Researcher: The target is a bacterial DUF4440 domain-containing protein.

Target sequence: MDDSETPPATEARLLPVLEALAAREPLFHRPEYGATRADFERMTAPDFWEVGASGRRYGRARVLDVLEERFSRPVAEEWETSGFHCRELAAGTYLLTYTLVLGGRTTRRATVWQRDGEEWQALYHQGTVVQDAAGHTA

Starting minibinder sequence: ETLAERLFRRFGDKLEGTSAYDFFRSLLESRRPIDLGRLEYYIDRYFAADLSDEEVREIYDELRAARQ

Predicted complex (target, then binder):
């Protein structure tokens, strides 16, 4: 665990936004917010794309195809999130960052969210693997 | 041991015990060309293991070769 720096504090006025967005993270791992292709389409901007923990880039169509197949049957996932920070980039647009432990691997995540009326759309997501103190990937 | 079984044993999915096995098996049984990008994303999203580009390519090449 790398604790050399703590996340910045979220401004008090953004705490309601942080709460709403943290409830939706980790992105695509919250069945209560999305488990069907239609759900994932509603959660993502038309030009959504992401960088996986490997550094590979994936466009929306690829992402939707894989998620649809993954959730076509029951799923059970174990994950933990921590260290959330929320920053406003523009009116209705936010950067959410956090740490994700999934299957024993630790990554740092960033999602750019845009408010769409009473809903939220992800514009961009990125994961980065956290190296252990000796520089090894867990 | 089938190829799907070997890939699962070697690169198993700790998130969902049988899902990686079923995914590899479905790719082997499909008449569609093997799609590297879909394989890459599935591995990246759902495997606990940190697979290198070379390891992912090895899986891809083995799946393609086995489809003959």
């Amino acid at each position: 665990m790398d604790d050399s720096e703590t996340p910045p504090a979220t401004e008090a006025r953004l705490l309601p936004v942080l709460e709403a967005l943290a409830a939706r993270e980790p992105l695509f791992h919250r069945p209560e917010y999305g488990a069907t292709r239609a759900d994932f389409e509603r959660m993502t901007a038309p030009d959504f794309w992401e960088v996986g923990a490997s550094g590979r880039r994936y466009g929306r169509a690829r992402v939707l195809d894989v998620l649809e197949e993954r959730f076509s049957r029951p799923v059970a996932e174990e994950w933990e999130t921590s260290g959330f920070h929320c920053r406003e980039l523009a009116a209705g647009t936010y950067l959410l960052t956090y740490t994700l432990v999934l299957g024993g691997r630790t990554t740092r995540r960033a999602t750019v969210w845009q408010r769409d009326g009473e809903e939220w759309q992800a514009l961009y997501h990125q994961g980065t693997v956290v190296q252990d103190a000796a520089g090894h990937t867990a | 041991e089938t190829l799907a079984e070997r890939l699962f044993r070697r690169f198993g999915d700790k998130l969902e015990g049988t899902s990686a096995y079923d995914f590899f098996r479905s790719l082997l049984e499909s008449r569609r060309p093997i799609d590297l990008g879909r394989l890459e994303y599935y591995i990246d999203r759902y495997f606990a293991a940190d697979l290198s580009d070379e390891e992912v390519r090895e899986i891809y090449d083995e799946l393609r070769a086995a489809r003959q």

Modeller: Every structure and effect here comes from computational prediction rather than measurement.

Researcher: What does the binder replacement E16G do to binding?

Modeller: It strengthens predicted binding and becomes the reference, the design that later steps build on. Neither residue at this loop position keeps contact with the target, so direct contacts don't explain the gain. Elsewhere, binder R32 gains a salt bridge to target E68.

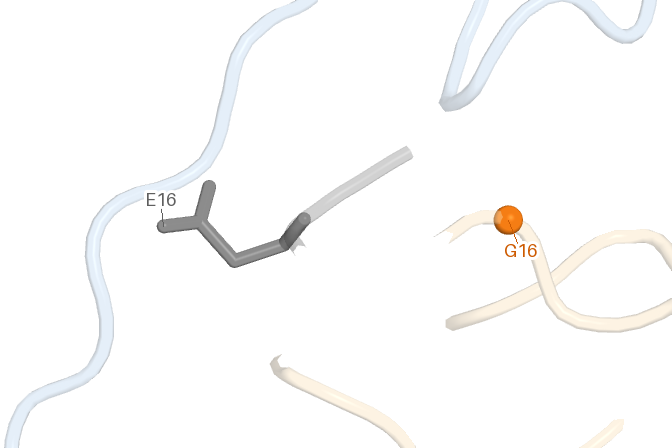
E16G, with the old binder overlaid on the new pose, shows the old residue in gray and the new in orange, while target residues, otherwise blue, are too distant to appear. In every panel, a dashed line is a polar contact in that particular model; the discussion ignores those that don't recur across predictions.

Researcher: True or false: D44L/R45T/Y46N costs the binder some binding.

Modeller: True, the predicted loss is large. In the reference's helix 3, D44 hydrogen-bonds to target S54 and Y58, R45 forms a salt bridge with target E50, and Y46 rests against target H29 and R70. The variant cannot be placed reliably, suggesting that this group matters, though no single replacement can be blamed.

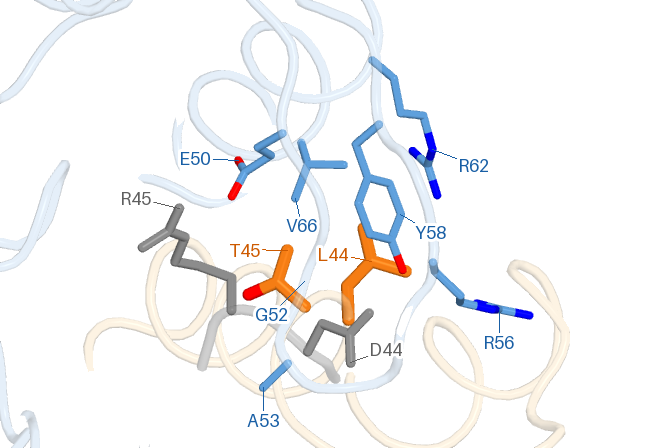
D44L and R45T are shown with target residues including E50, G52 and Y58.

Researcher: Does K14R/R45E leave binding unchanged?

Modeller: No, predicted binding goes down, and the pose becomes uncertain. K14, in helix 1, has a backbone hydrogen bond to target R105 that arginine could plausibly keep. Reversing the charge of R45 beside target E50 seems the likelier cause, but the two are not separated.

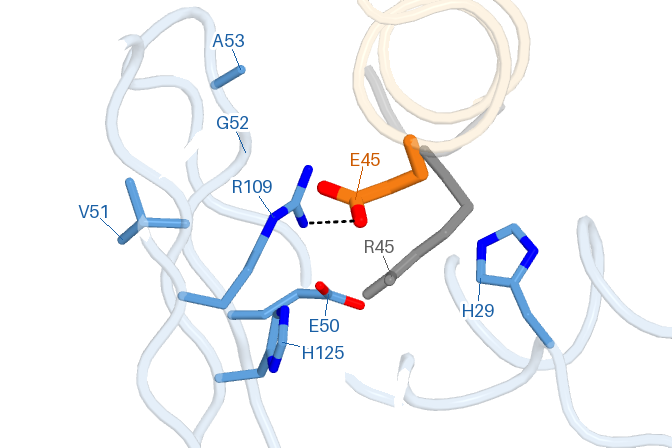
R45E is shown with target residues including H29, E50 and R109.

Researcher: Up, down or flat: how does D50N affect binding?

Modeller: Flat, by prediction, so D50 stays. The loop aspartate only grazes target T137. Neutral asparagine hydrogen-bonds to target R105 and lies against V129, yet these added contacts bring no clear benefit.

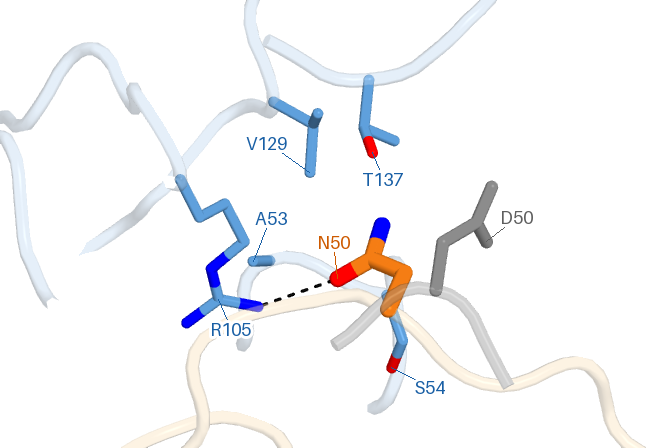
D50N is shown with target residues including R105, V129 and T137.

Researcher: Does R38E/E40R bind more tightly or more loosely than the reference?

Modeller: Neither; it is predicted to bind about as well and is not kept. This charge swap in helix 3 gives up the salt bridges from R38 to target D65 and from E40 to target R56, putting like charges near both. E38 does reach target R62, which may compensate.

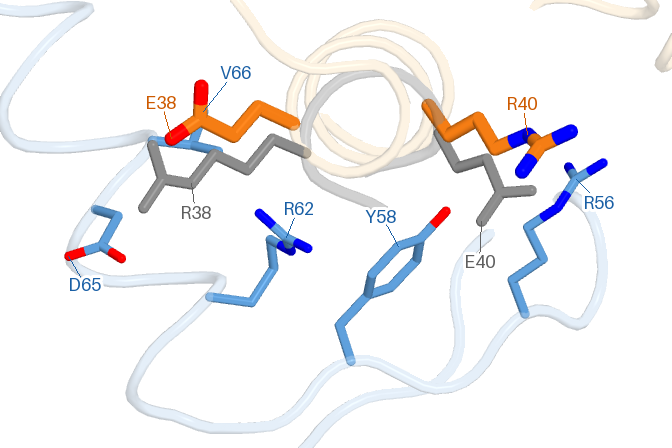
R38E and E40R are shown with target R56, Y58, R62, D65 and V66.

Researcher: What does Y41F do to binding?

Modeller: It weakens modelled binding, leaving no dependable pose. Y41, in helix 3, nestles against target Y58, V63 and V66 and hydrogen-bonds to target E50. Phenylalanine keeps the ring but lacks the hydroxyl, so that bond probably matters.

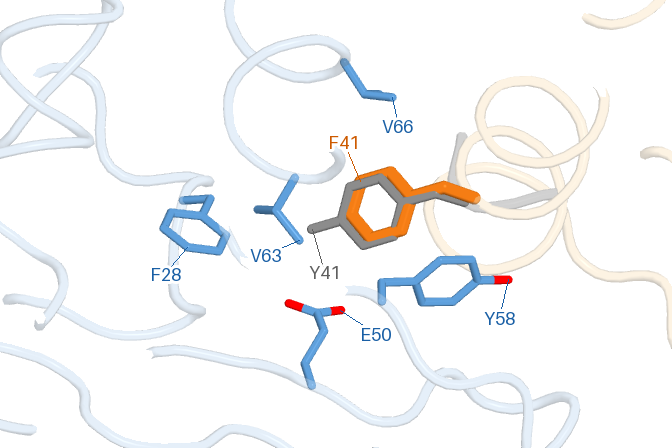
Y41F is shown with target F28, E50, Y58, V63 and V66.

Researcher: True or false: Y42H costs some binding.

Modeller: False; predicted binding is retained, and the reference stands. Y42, in helix 3, touches target V66 and hydrogen-bonds to R70. The smaller histidine keeps only the V66 contact, suggesting that the hydrogen bond is dispensable.

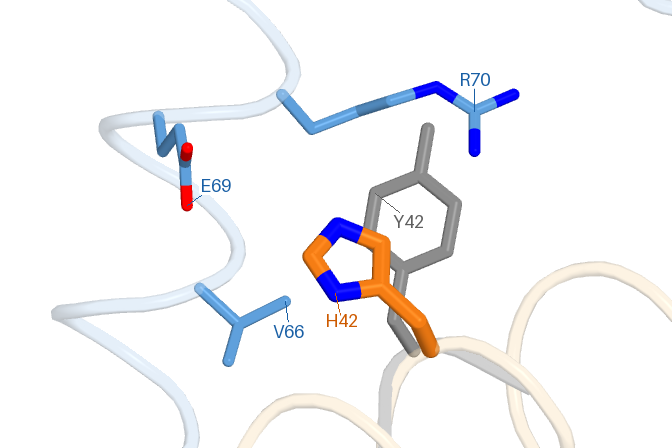
Y42H is shown with target V66, E69 and R70.

Researcher: Does K14F/Y46H leave binding unchanged?

Modeller: No, computed binding falls sharply, with no reliable placement. Position 14, whose backbone bonds to target R105, turns hydrophobic, while position 46, against target H29 and R70, gets a smaller, more polar ring. Poorer packing at 46 would fit the earlier loss involving Y46N, but neither step isolates it.

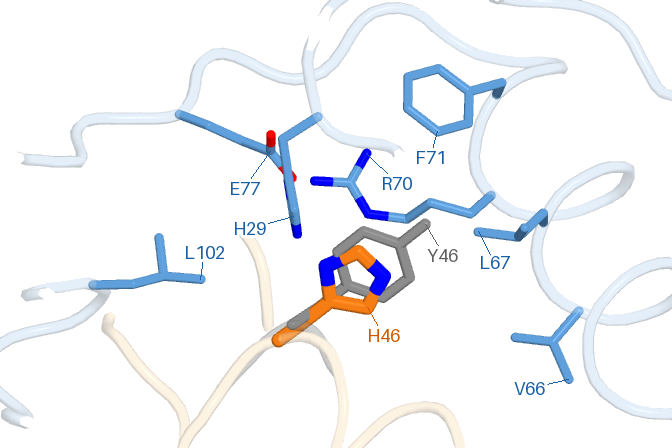
Y46H is shown with target residues including H29, L67, R70 and F71.

Researcher: Up, down or flat for D35W/D53Q?

Modeller: Down, in the prediction. Loop residue D35 pairs with target R62, and D53 in helix 4 with target R56. Neutral replacements cannot form those salt bridges, and tryptophan adds bulk, but the pose is too uncertain to show which matters.

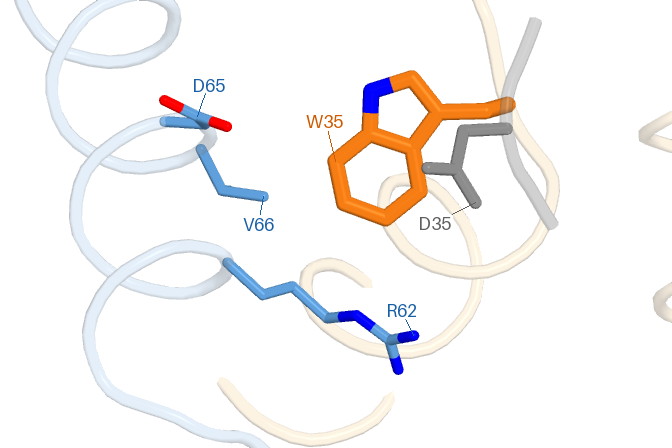
D35W is shown with target R62, D65 and V66.

Researcher: Is A48D a tighter or looser binder than the reference?

Modeller: Neither; expected binding is similar, so A48 remains. The loop alanine brushes target R105 and T107, whereas aspartate hydrogen-bonds to both and forms a salt bridge with target R109. The cost of stripping water from its charge may cancel the benefit.

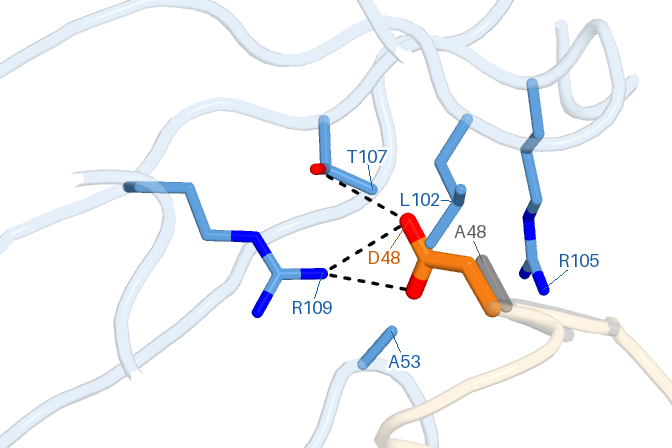
A48D is shown with target residues including R105, T107 and R109.

Researcher: What does R38D do to binding?

Modeller: It strengthens predicted binding and becomes the reference. This helix 3 position still touches target V66, but trades a salt bridge with target D65 for one with R62. A short acid may suit this arginine-rich surface. The earlier glutamate came with E40R, so the two acids cannot be compared directly.

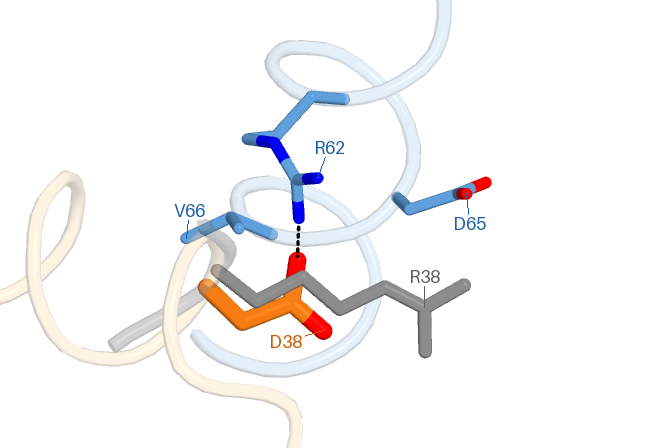
R38D is shown with target R62, D65 and V66.

Researcher: True or false: E40S/Y46F loses some binding.

Modeller: False; modelled binding improves, and both replacements carry forward. S40 exchanges the salt bridge to target R56 for hydrogen bonds to R56 and Y58. F46 keeps target H29 and R70, leaves E77, and reaches L67 and F71, hydrophobic partners that plausibly favor a ring without a hydroxyl. Binder D44 also gains a salt bridge to target R56. Either replacement could be responsible.

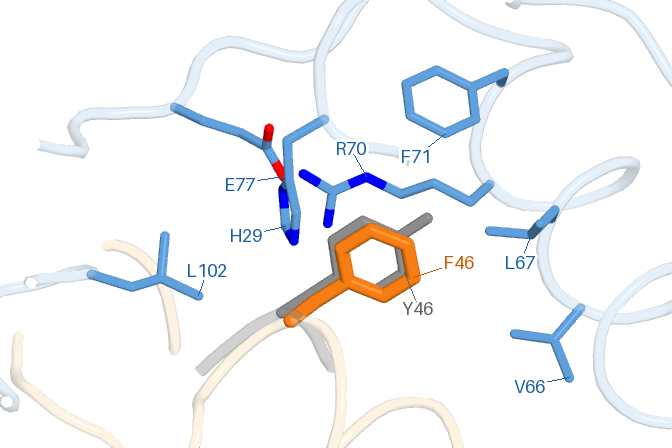
Y46F is shown with target residues including H29, L67, R70 and F71.

Researcher: Does D35P leave binding unchanged?

Modeller: No, predicted binding goes up, making this the reference. Proline gives up the salt bridge and only skims target R62, so its contacts don't explain the gain. It may stiffen the loop before helix 3, while binder D38 already supplies a partner for that arginine.

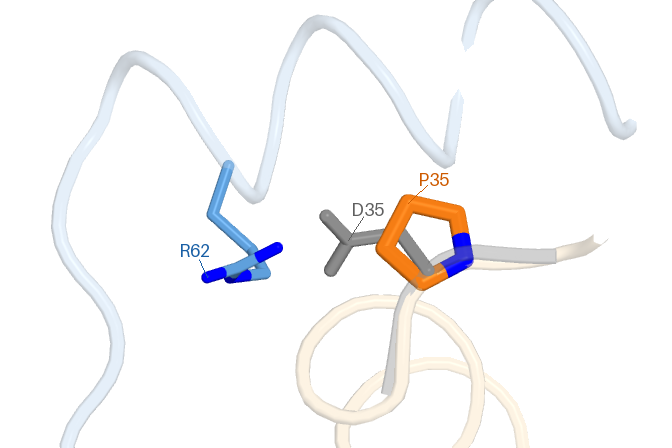
D35P is shown with target R62.

Researcher: Up, down or flat with D38W/D44M/L51E?

Modeller: Far down, by prediction, with no trustworthy pose. Tryptophan cannot keep the salt bridge to target R62, nor can methionine reproduce the hydrogen bonds to target S54 and Y58. Loop residue L51, whose backbone bonds to target R56, becomes charged. Any of these could contribute.

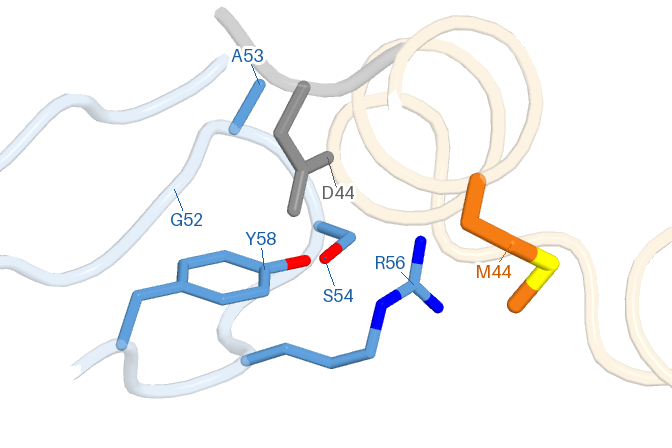
D44M, overlaid on the earlier design's pose, is shown with target G52, A53, S54, R56 and Y58.

Researcher: Does F8Y/Y42H/V56L bind more tightly or more loosely than the reference?

Modeller: More tightly, as modelled, and all three are kept. Position 8 in helix 1 has no lasting target contact, and position 56 in helix 4 still just grazes target R56. H42 lies against target V66 and R70 without tyrosine's hydrogen bond. Elsewhere, binder F47 gains a backbone bond to target R105, while binder S40 and D44 lose their bonds to target R56. Since Y42H alone was neutral earlier, a subtle repacking of the binder is possible, but the contacts don't settle it.

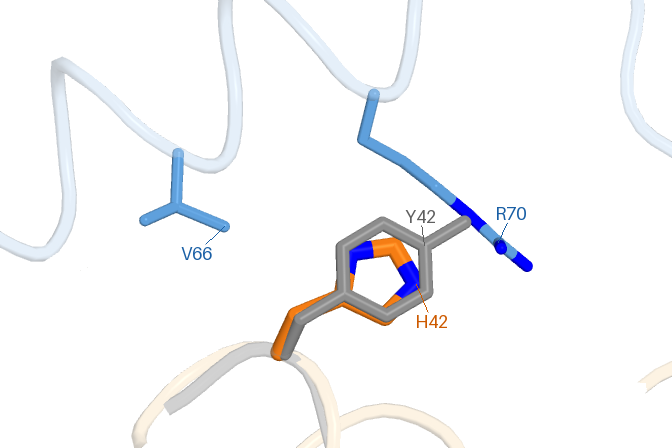
Y42H is shown with target V66 and R70.

Researcher: What does L15A/D38F/Y41W do to binding?

Modeller: It greatly weakens predicted binding, and the pose is unresolved. F38 lacks the charge to pair with target R62, and the bulkier W41 lacks the hydroxyl that bonds to target E50. Shrinking L15 in helix 1 might also disturb its backbone bond to target R105. Their individual shares are unknown.

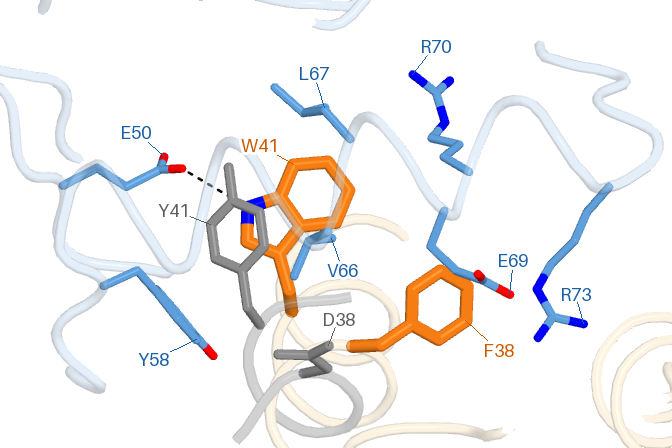
Y41W and D38F are shown with target residues including E50, Y58, V66 and R70.

Researcher: Which design is best overall?

Modeller: The one carrying F8Y/E16G/D35P/R38D/E40S/Y42H/Y46F/V56L, which has a confidently modelled interface and is predicted to bind far better than the start.

Its sequence: ETLAERLYRRFGDKLGGTSAYDFFRSLLESRRPIPLGDLSYHIDRFFAADLSDEELREIYDELRAARQ

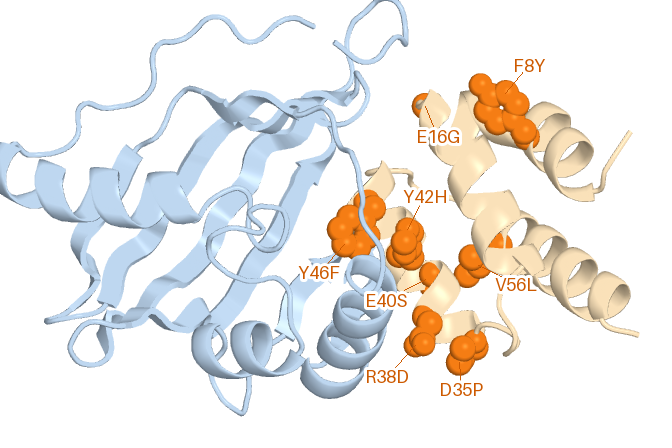
The final complex shows the target in pale blue, the binder in pale orange, and side chains that differ from the start as orange spheres.

Researcher: What does this target want from a binder?

Modeller: The predictions favor an interface carried by helix 3. Single replacements support a tyrosine at 41, bonding to target E50, and an aspartate at 38, facing target R62. Combined replacements suggest keeping aspartate at 44 for target S54 and Y58, arginine at 45 for target E50, and a hydrophobic ring at 46 for target L67 and F71. A small polar residue fits at 40, and either tyrosine or histidine serves at 42.

Around that helix, the favored design has backbone bonds to target R105 and R56, an acid at 53, and glycine 16 and proline 35 in its loops. The predictions argue against removing the hydroxyl at 41 and, less directly, against hydrophobic residues at 44, bulky aromatics at 38, an acid at 45 or smaller polar residues at 46. Extra polar contacts at 48 or 50 bring no clear predicted gain.